# Single and paired edits in a nanobody designed against ParE

The target was the plasmid stabilization system protein ParE from Prolixibacter.

Target sequence: MTQRKVILTPKAENEFSQLRKFLSGEWSPRVGTNLERKIDWLLEELVQNPESFPTTTSGDYHVARPGRTTSVFFTFDDREICIQSIVDTRLNPKVNNS

Starting nanobody, numbered sequentially along the chain: EVQLAESGGGLVEPGGSLRLSCAASGRFFVISSMGWGRQAPGKQRELVATISLTGFTDYVDSVKGRFTISRDNAKNTVYLQMNSLKPEDTAVYYCNAKAIIPSGKKENSWGQGTQVTVSS

All structures and changes in binding reported here were computed from predicted interfaces, and none was measured.

Trial 1. Changing proline 102 to glutamate in the binder's CDR3 was predicted to be neutral. Pro102 had packed against target Gln3, whereas the glutamate made no lasting contact with the target, which suggests that this packing contributed little. The starting design remained the best design so far.

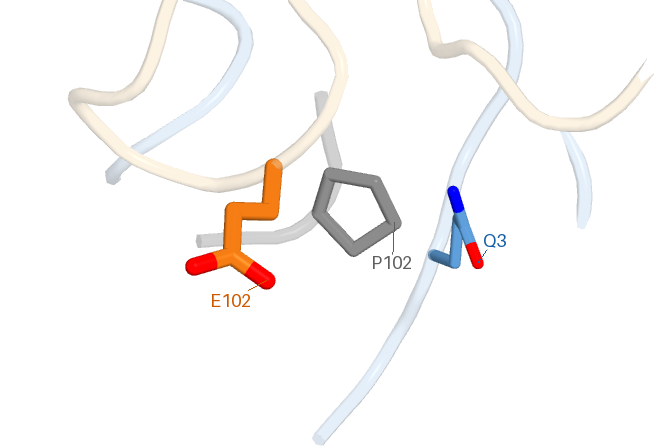
Proline 102 to glutamate beside target Gln3, with the old side chain in gray, the new one in orange and target residues in blue. Each close-up shows one of several predicted models, with close polar atoms joined by dashes; some don't hold up in repeat predictions, and the text doesn't count them.

Trial 2. With phenylalanine 29 to tryptophan in CDR1, predicted binding was much weaker. Phe29 had rested against target Gln3, Arg4 and Val47, and its backbone had hydrogen-bonded to that of target Val6. The variant could not be placed reliably, possibly because the larger ring disturbed this backbone pairing. Phe29 was retained.

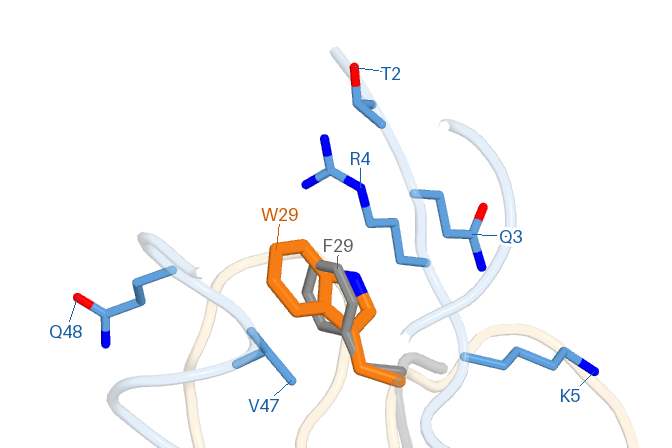
Phenylalanine 29 to tryptophan, with target Thr2 to Lys5, Val47 and Gln48.

Trial 3. Valine 30 to leucine in CDR1, combined with leucine 53 to valine in CDR2, came out far behind in the prediction. Val30 had contacted target Val6, and Leu53 had contacted target Leu8 and Leu43. Both edits preserved hydrophobicity, yet no dependable binding position emerged. Side-chain shape probably matters on this nonpolar patch, although the two effects could not be separated. Neither edit was kept.

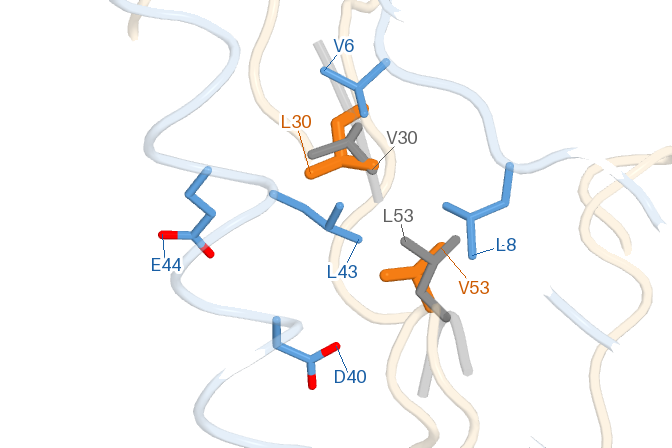
Valine 30 to leucine and leucine 53 to valine, with target Val6, Leu8, Asp40, Leu43 and Glu44.

Trial 4. Predicted affinity decreased sharply when glycine 26 was changed to phenylalanine in CDR1. Gly26 had only grazed target Lys5, and the variant's placement was uncertain. So slight a contact does not explain the loss; the loop may need a backbone conformation that glycine adopts more easily. The edit was discarded.

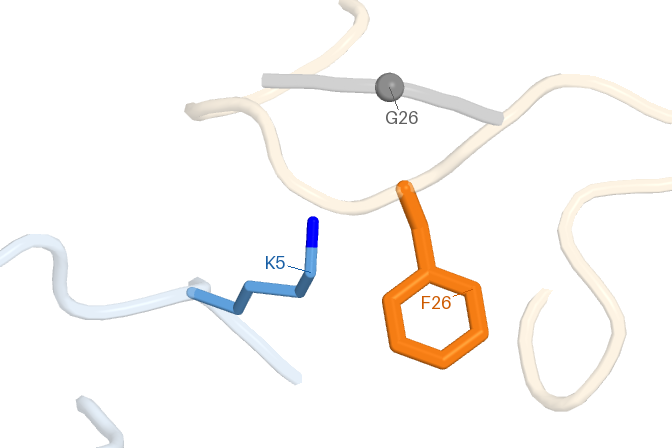
Glycine 26 to phenylalanine, overlaid on the earlier design's pose, with target Lys5.

Trial 5. Serine 32 to leucine in CDR1 left the modelled interaction essentially unchanged. The serine had made marginal contact with target Asp40 and Leu43, and the leucine packed against both. However, binder Leu53 lost its contact with Leu43, so the new packing may simply have replaced the old. Ser32 stayed.

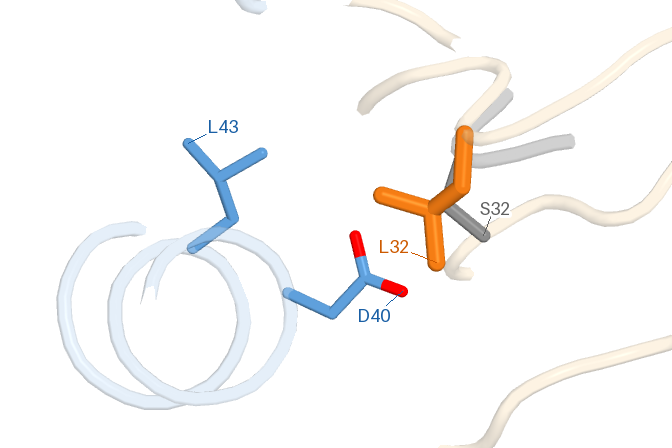
Serine 32 to leucine, with target Asp40 and Leu43.

Trial 6. The modelled interaction became much weaker with valine 30 to alanine in CDR1. Val30 had packed against Val6 on a target strand, and the alanine variant had no well-defined binding position. A single methyl group probably covers too little of this hydrophobic surface. The edit was dropped.

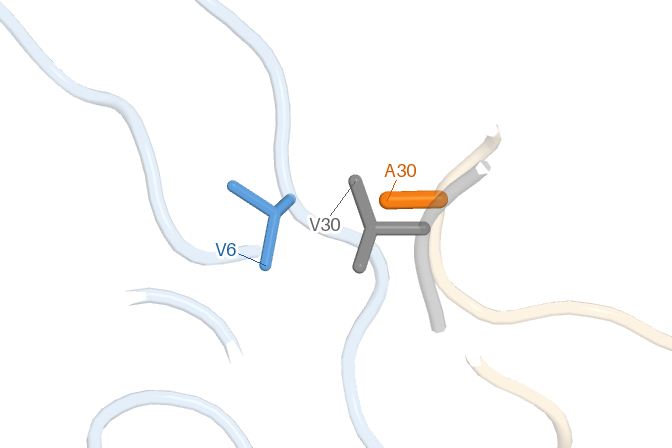
Valine 30 to alanine, with target Val6.

Trial 7. Phenylalanine 28 to methionine in CDR1 was predicted to be strongly deleterious. Phe28 had engaged the target through a hydrogen bond from its backbone to Lys5, and the variant could not be positioned with confidence. Methionine has the same backbone atoms, so the ring may have acted indirectly by supporting the loop. The starting design was still the best design so far.

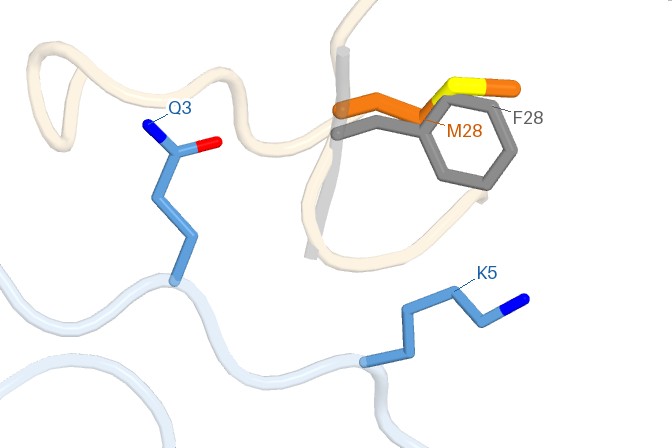
Phenylalanine 28 to methionine, with target Gln3 and Lys5.

Trial 8. Two CDR2 edits, leucine 53 to phenylalanine and phenylalanine 56 to tryptophan, together increased predicted affinity. Phe53 kept the contacts with target Leu8 and Leu43 and also reached Val6. Trp56 still lay against target Arg20 and Glu36 and extended to target Leu23 and Gly32. Broader coverage by the larger side chains plausibly outweighed the loss of a hydrogen bond between binder framework Asn73 and target Glu13, but neither edit could be credited alone. This variant became the best design so far.

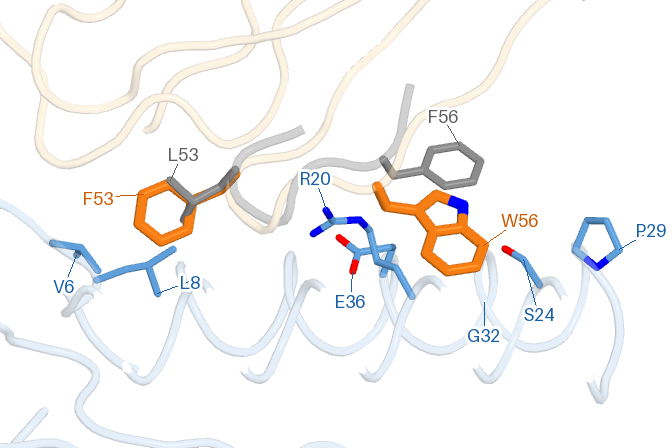
Leucine 53 to phenylalanine and phenylalanine 56 to tryptophan, with target residues including Val6, Leu8, Arg20, Gly32 and Glu36.

Trial 9. Serine 32 to alanine in CDR1 came out about level with the best design so far. Like the serine, the alanine only brushed target Asp40 and Leu43, while binder Trp56 lost contact with target Leu23. Neither the hydroxyl nor that contact appeared important in this design. The edit was not carried forward.

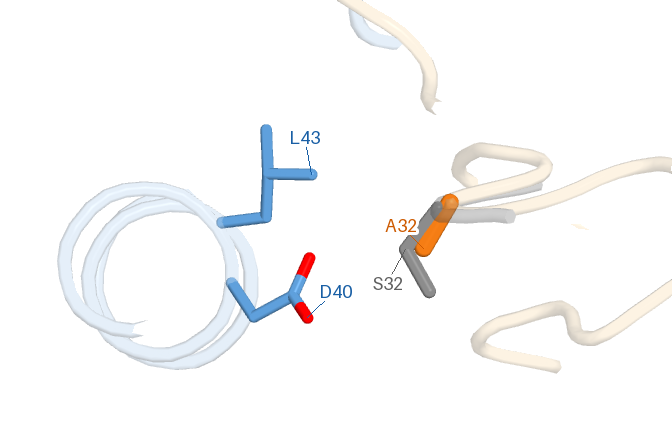
Serine 32 to alanine, with target Asp40 and Leu43.

Trial 10. Predicted binding was far weaker after phenylalanine 53 was changed to methionine in CDR2. The ring had spanned target Val6, Leu8 and Leu43, and the variant yielded no reliable complex. Methionine is also hydrophobic, but its slender, flexible chain may fill this site less well than a ring or the branched leucine of the starting design. Phe53 was kept.

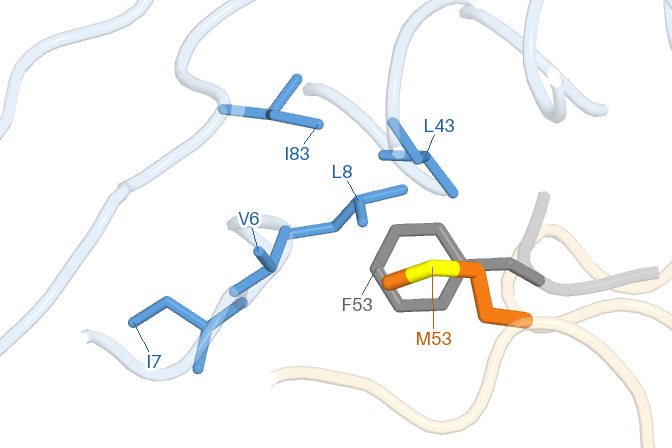
Phenylalanine 53 to methionine, with target Val6, Ile7, Leu8, Leu43 and Ile83.

Trial 11. Pairing phenylalanine 53 to methionine with tryptophan 56 to histidine, both in CDR2, greatly decreased predicted affinity. The edits replaced the ring on the hydrophobic patch and the indole against target Arg20, Leu23, Gly32 and Glu36, and the resulting placement was unreliable. Met53 alone had already caused a large loss, so the only conclusion about histidine was that it did not rescue the variant. Both edits were discarded.

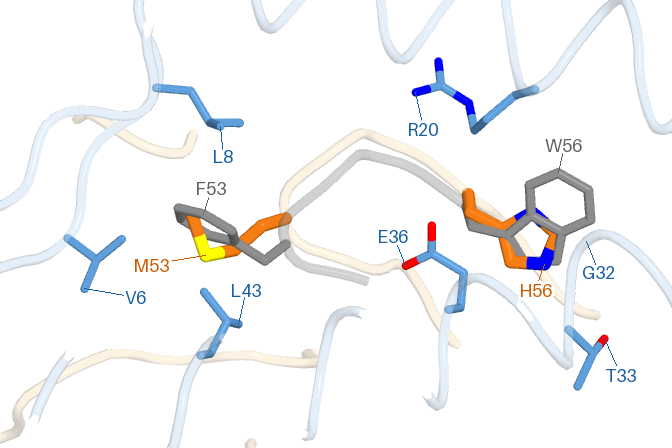
Phenylalanine 53 to methionine and tryptophan 56 to histidine, overlaid on the earlier design's pose, with target residues including Leu8, Arg20, Glu36 and Leu43.

Trial 12. Serine 32 to glycine in CDR1 made the modelled interaction much weaker. The light contact with target Asp40 and Leu43 disappeared, and the effects spread along the loop. Binder Phe28 lost its backbone hydrogen bond to target Lys5, and binder Phe29 lost both its packing against Arg4 and its backbone pairing with Val6. Because alanine and leucine had been tolerated, glycine probably made CDR1 too flexible. Ser32 was retained.

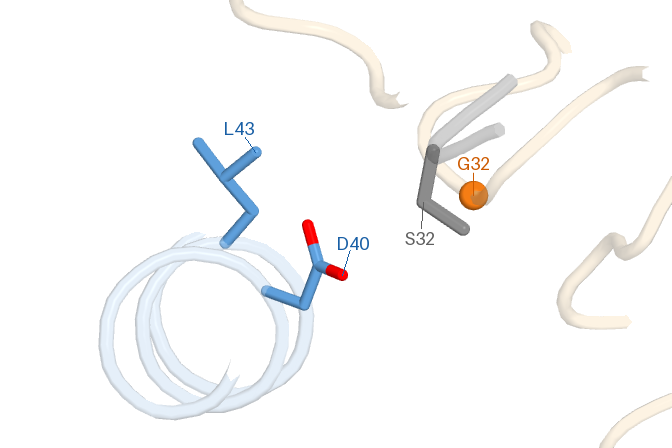
Serine 32 to glycine, with target Asp40 and Leu43.

Trial 13. Threonine 54 to glutamine in CDR2 came out well behind in the prediction, by a large margin. Thr54 had packed against target Phe16 and Ile39 and hydrogen-bonded to Glu36, while its backbone bonded to Arg20. No trustworthy arrangement was found for the variant. Threonine offers a methyl and a hydroxyl close to the backbone, a combination that the longer glutamine probably could not reproduce. The edit was not kept.

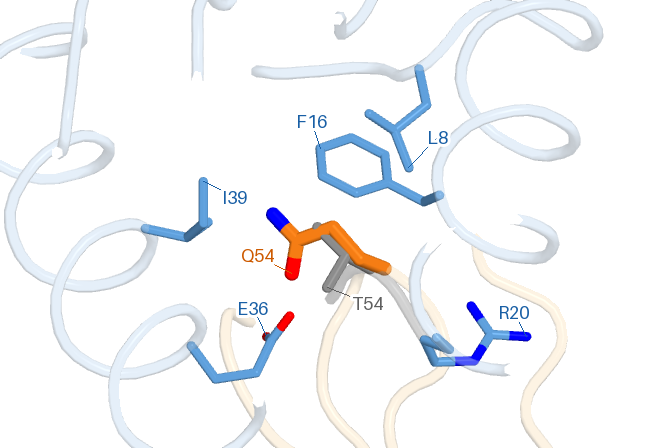
Threonine 54 to glutamine, overlaid on the earlier design's pose, with target Leu8, Phe16, Arg20, Glu36 and Ile39.

Trial 14. Phenylalanine 29 to aspartate in CDR1 was predicted to be beneficial. Asp29 gave up the contact with target Gln3 but kept those with Arg4 and Val47, along with the backbone pairing with Val6. No new contact accounted for the gain. A small acidic side chain may suit the positive charge of target Arg4 and Lys5, although no salt bridge appeared. The variant became the best design so far.

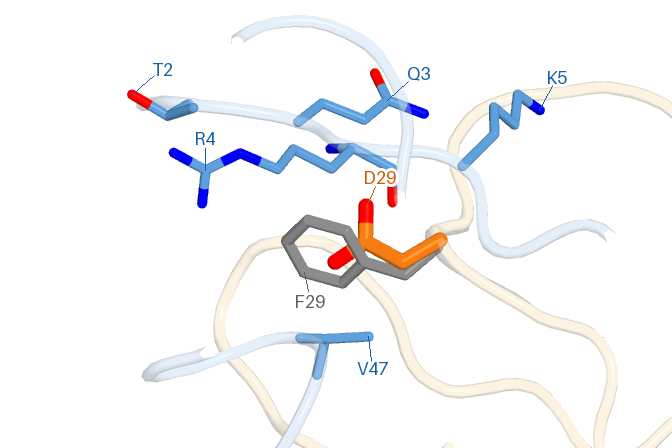
Phenylalanine 29 to aspartate, with target Thr2 to Lys5 and Val47.

Trial 15. Predicted affinity was about the same with aspartate 29 to glutamate in CDR1. Glu29 preserved the contacts with target Arg4, Val47 and Val6 and added a hydrogen bond to the Arg4 backbone. That bond brought no clear benefit, suggesting that either acidic side chain fits here. Asp29 remained in place.

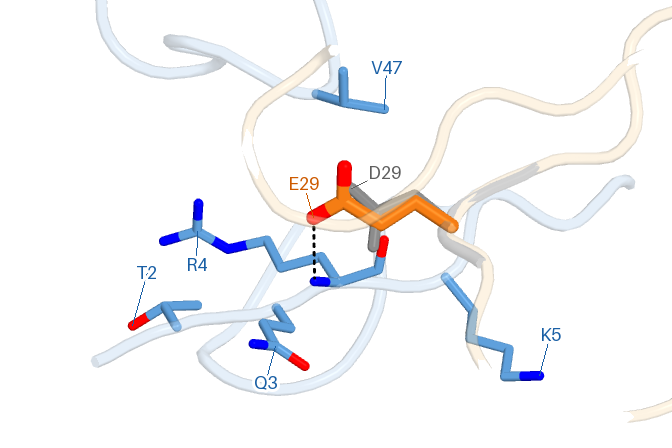
Aspartate 29 to glutamate, with target Thr2 to Lys5 and Val47.

Trial 16. With arginine 27 to tyrosine in CDR1, the modelled interaction got stronger. Arg27 had scarcely reached target Gln3, whereas Tyr27 packed against it and hydrogen-bonded to the backbone of target Met1. Elsewhere in the binder, the Gly26 backbone bonded to Gln3, Asp29 gained contact with Gln3, and Ser32 bonded to target Asp40, while the Phe28 backbone lost its bond to Lys5. The tyrosine appeared to settle CDR1 against the target's N-terminus, and removing a positive charge near that basic segment may also have helped. This variant was carried forward as the best design so far.

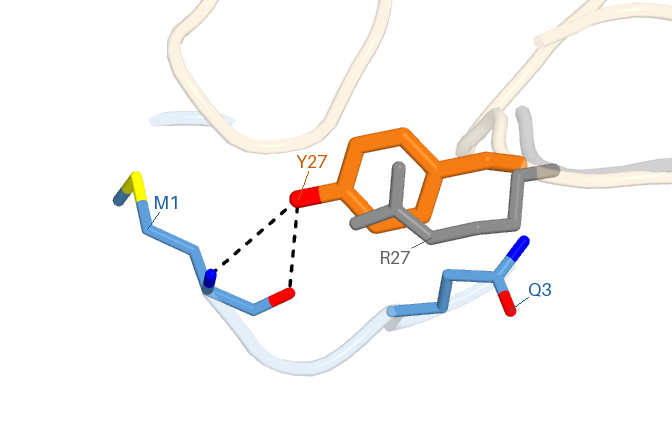
Arginine 27 to tyrosine, with target Met1 and Gln3.

Trial 17. Predicted binding was much weaker with aspartate 29 to tyrosine in CDR1. Tyr29 still contacted target Gln3, Arg4 and Val47 and paired with Val6, but it lacked the hydrogen bond to the Arg4 backbone that Asp29 made in the best design so far. Binder Gly26 lost its bond to Gln3, and Tyr27 lost its hold on Met1 and Gln3. The bulky ring probably displaced the neighboring part of the loop from the target's N-terminus. The edit was dropped.

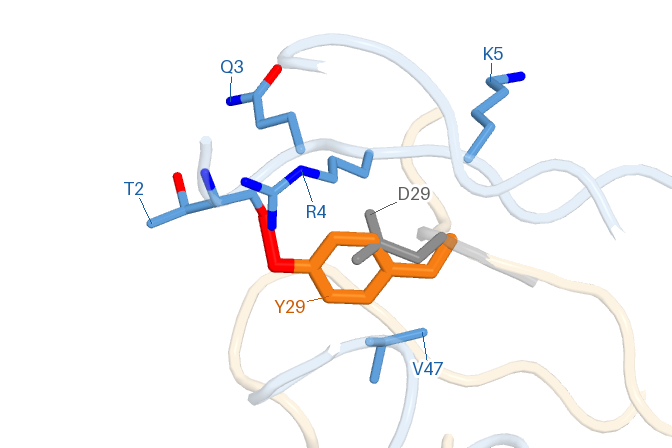
Aspartate 29 to tyrosine, with target Thr2 to Lys5 and Val47.

Trial 18. Changing phenylalanine 53 to arginine in CDR2 was predicted to be highly deleterious. Phe53 had sat among target Val6, Leu8 and Leu43, and the variant's binding position was unresolved. These nonpolar residues cannot compensate a buried charge, which likely added to the cost of replacing the ring with a flexible chain. Phe53 stayed.

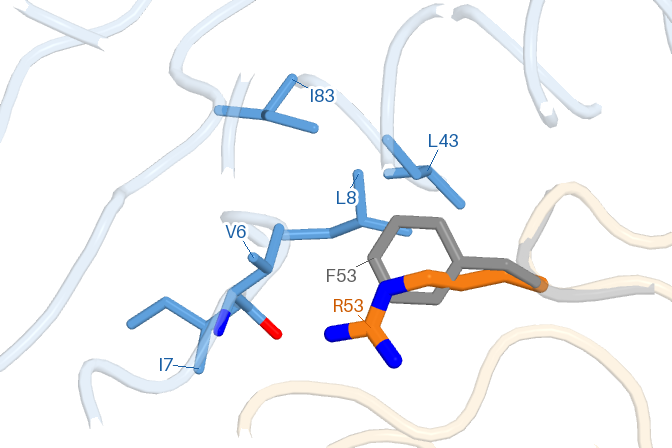
Phenylalanine 53 to arginine, overlaid on the earlier design's pose, with target Val6, Ile7, Leu8, Leu43 and Ile83.

Trial 19. Serine 32 to methionine in CDR1, together with phenylalanine 53 to leucine in CDR2, decreased predicted affinity. Met32 packed against target Leu43 instead of hydrogen-bonding to Asp40, and Leu53 held Leu8 and Leu43 but did not reach Val6. The binder also lost the Gly26 bond to target Gln3, the Tyr27 bond to Met1 and the Asp29 contact with Gln3. Reduced hydrophobic coverage and a looser CDR1 could both have contributed, and the edits could not be judged separately. Neither was kept.

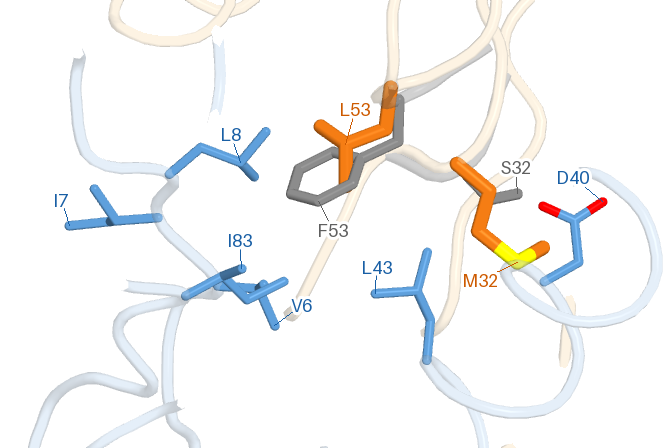
Serine 32 to methionine and phenylalanine 53 to leucine, with target residues including Val6, Leu8, Asp40 and Leu43.

The best design overall came from trial 16 and differed from the start by Tyr27, Asp29, Phe53 and Trp56. Its predicted binding was far stronger than that of the starting design, and its interface was modelled with moderate confidence.

Final sequence: EVQLAESGGGLVEPGGSLRLSCAASGYFDVISSMGWGRQAPGKQRELVATISFTGWTDYVDSVKGRFTISRDNAKNTVYLQMNSLKPEDTAVYYCNAKAIIPSGKKENSWGQGTQVTVSS

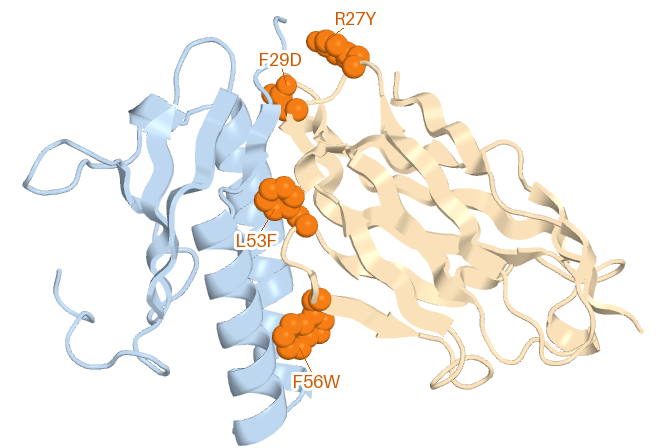
The whole final complex, with the target in pale blue, the binder in pale orange and the side chains that differ from the start as orange spheres.

Against this target, the predictions favored a CDR1 laid along the N-terminal segment from Met1 to Val6. This called for tyrosine at binder position 27 and an acidic residue at 29, whose backbone paired with target Val6. Gly26 and Phe28 were best left alone. Position 32 accepted serine, alanine or leucine in the designs where they were compared, and serine ultimately bonded to target Asp40.

The hydrophobic patch of target Val6, Leu8 and Leu43 was best served by binder Val30 and Phe53. The latter was favored together with Trp56, which lay against target Arg20, Gly32 and Glu36. Between them, the compact Thr54 combined packing against target Phe16 with a hydrogen bond to Glu36, supported by polar contacts from binder Ser52 and Gly55. In CDR3, Ile100 contacted target Leu43, Glu44 and Val47, and Lys106 formed salt bridges with Asp40 and Glu44, although neither position was varied.

The predictions argued against tryptophan or tyrosine at binder position 29, alanine at 30, glycine at 32, methionine or arginine at 53, and glutamine at 54. Overall, they favored well-fitted nonpolar side chains on the hydrophobic patch and a CDR1 that kept its backbone hydrogen bonds to the target.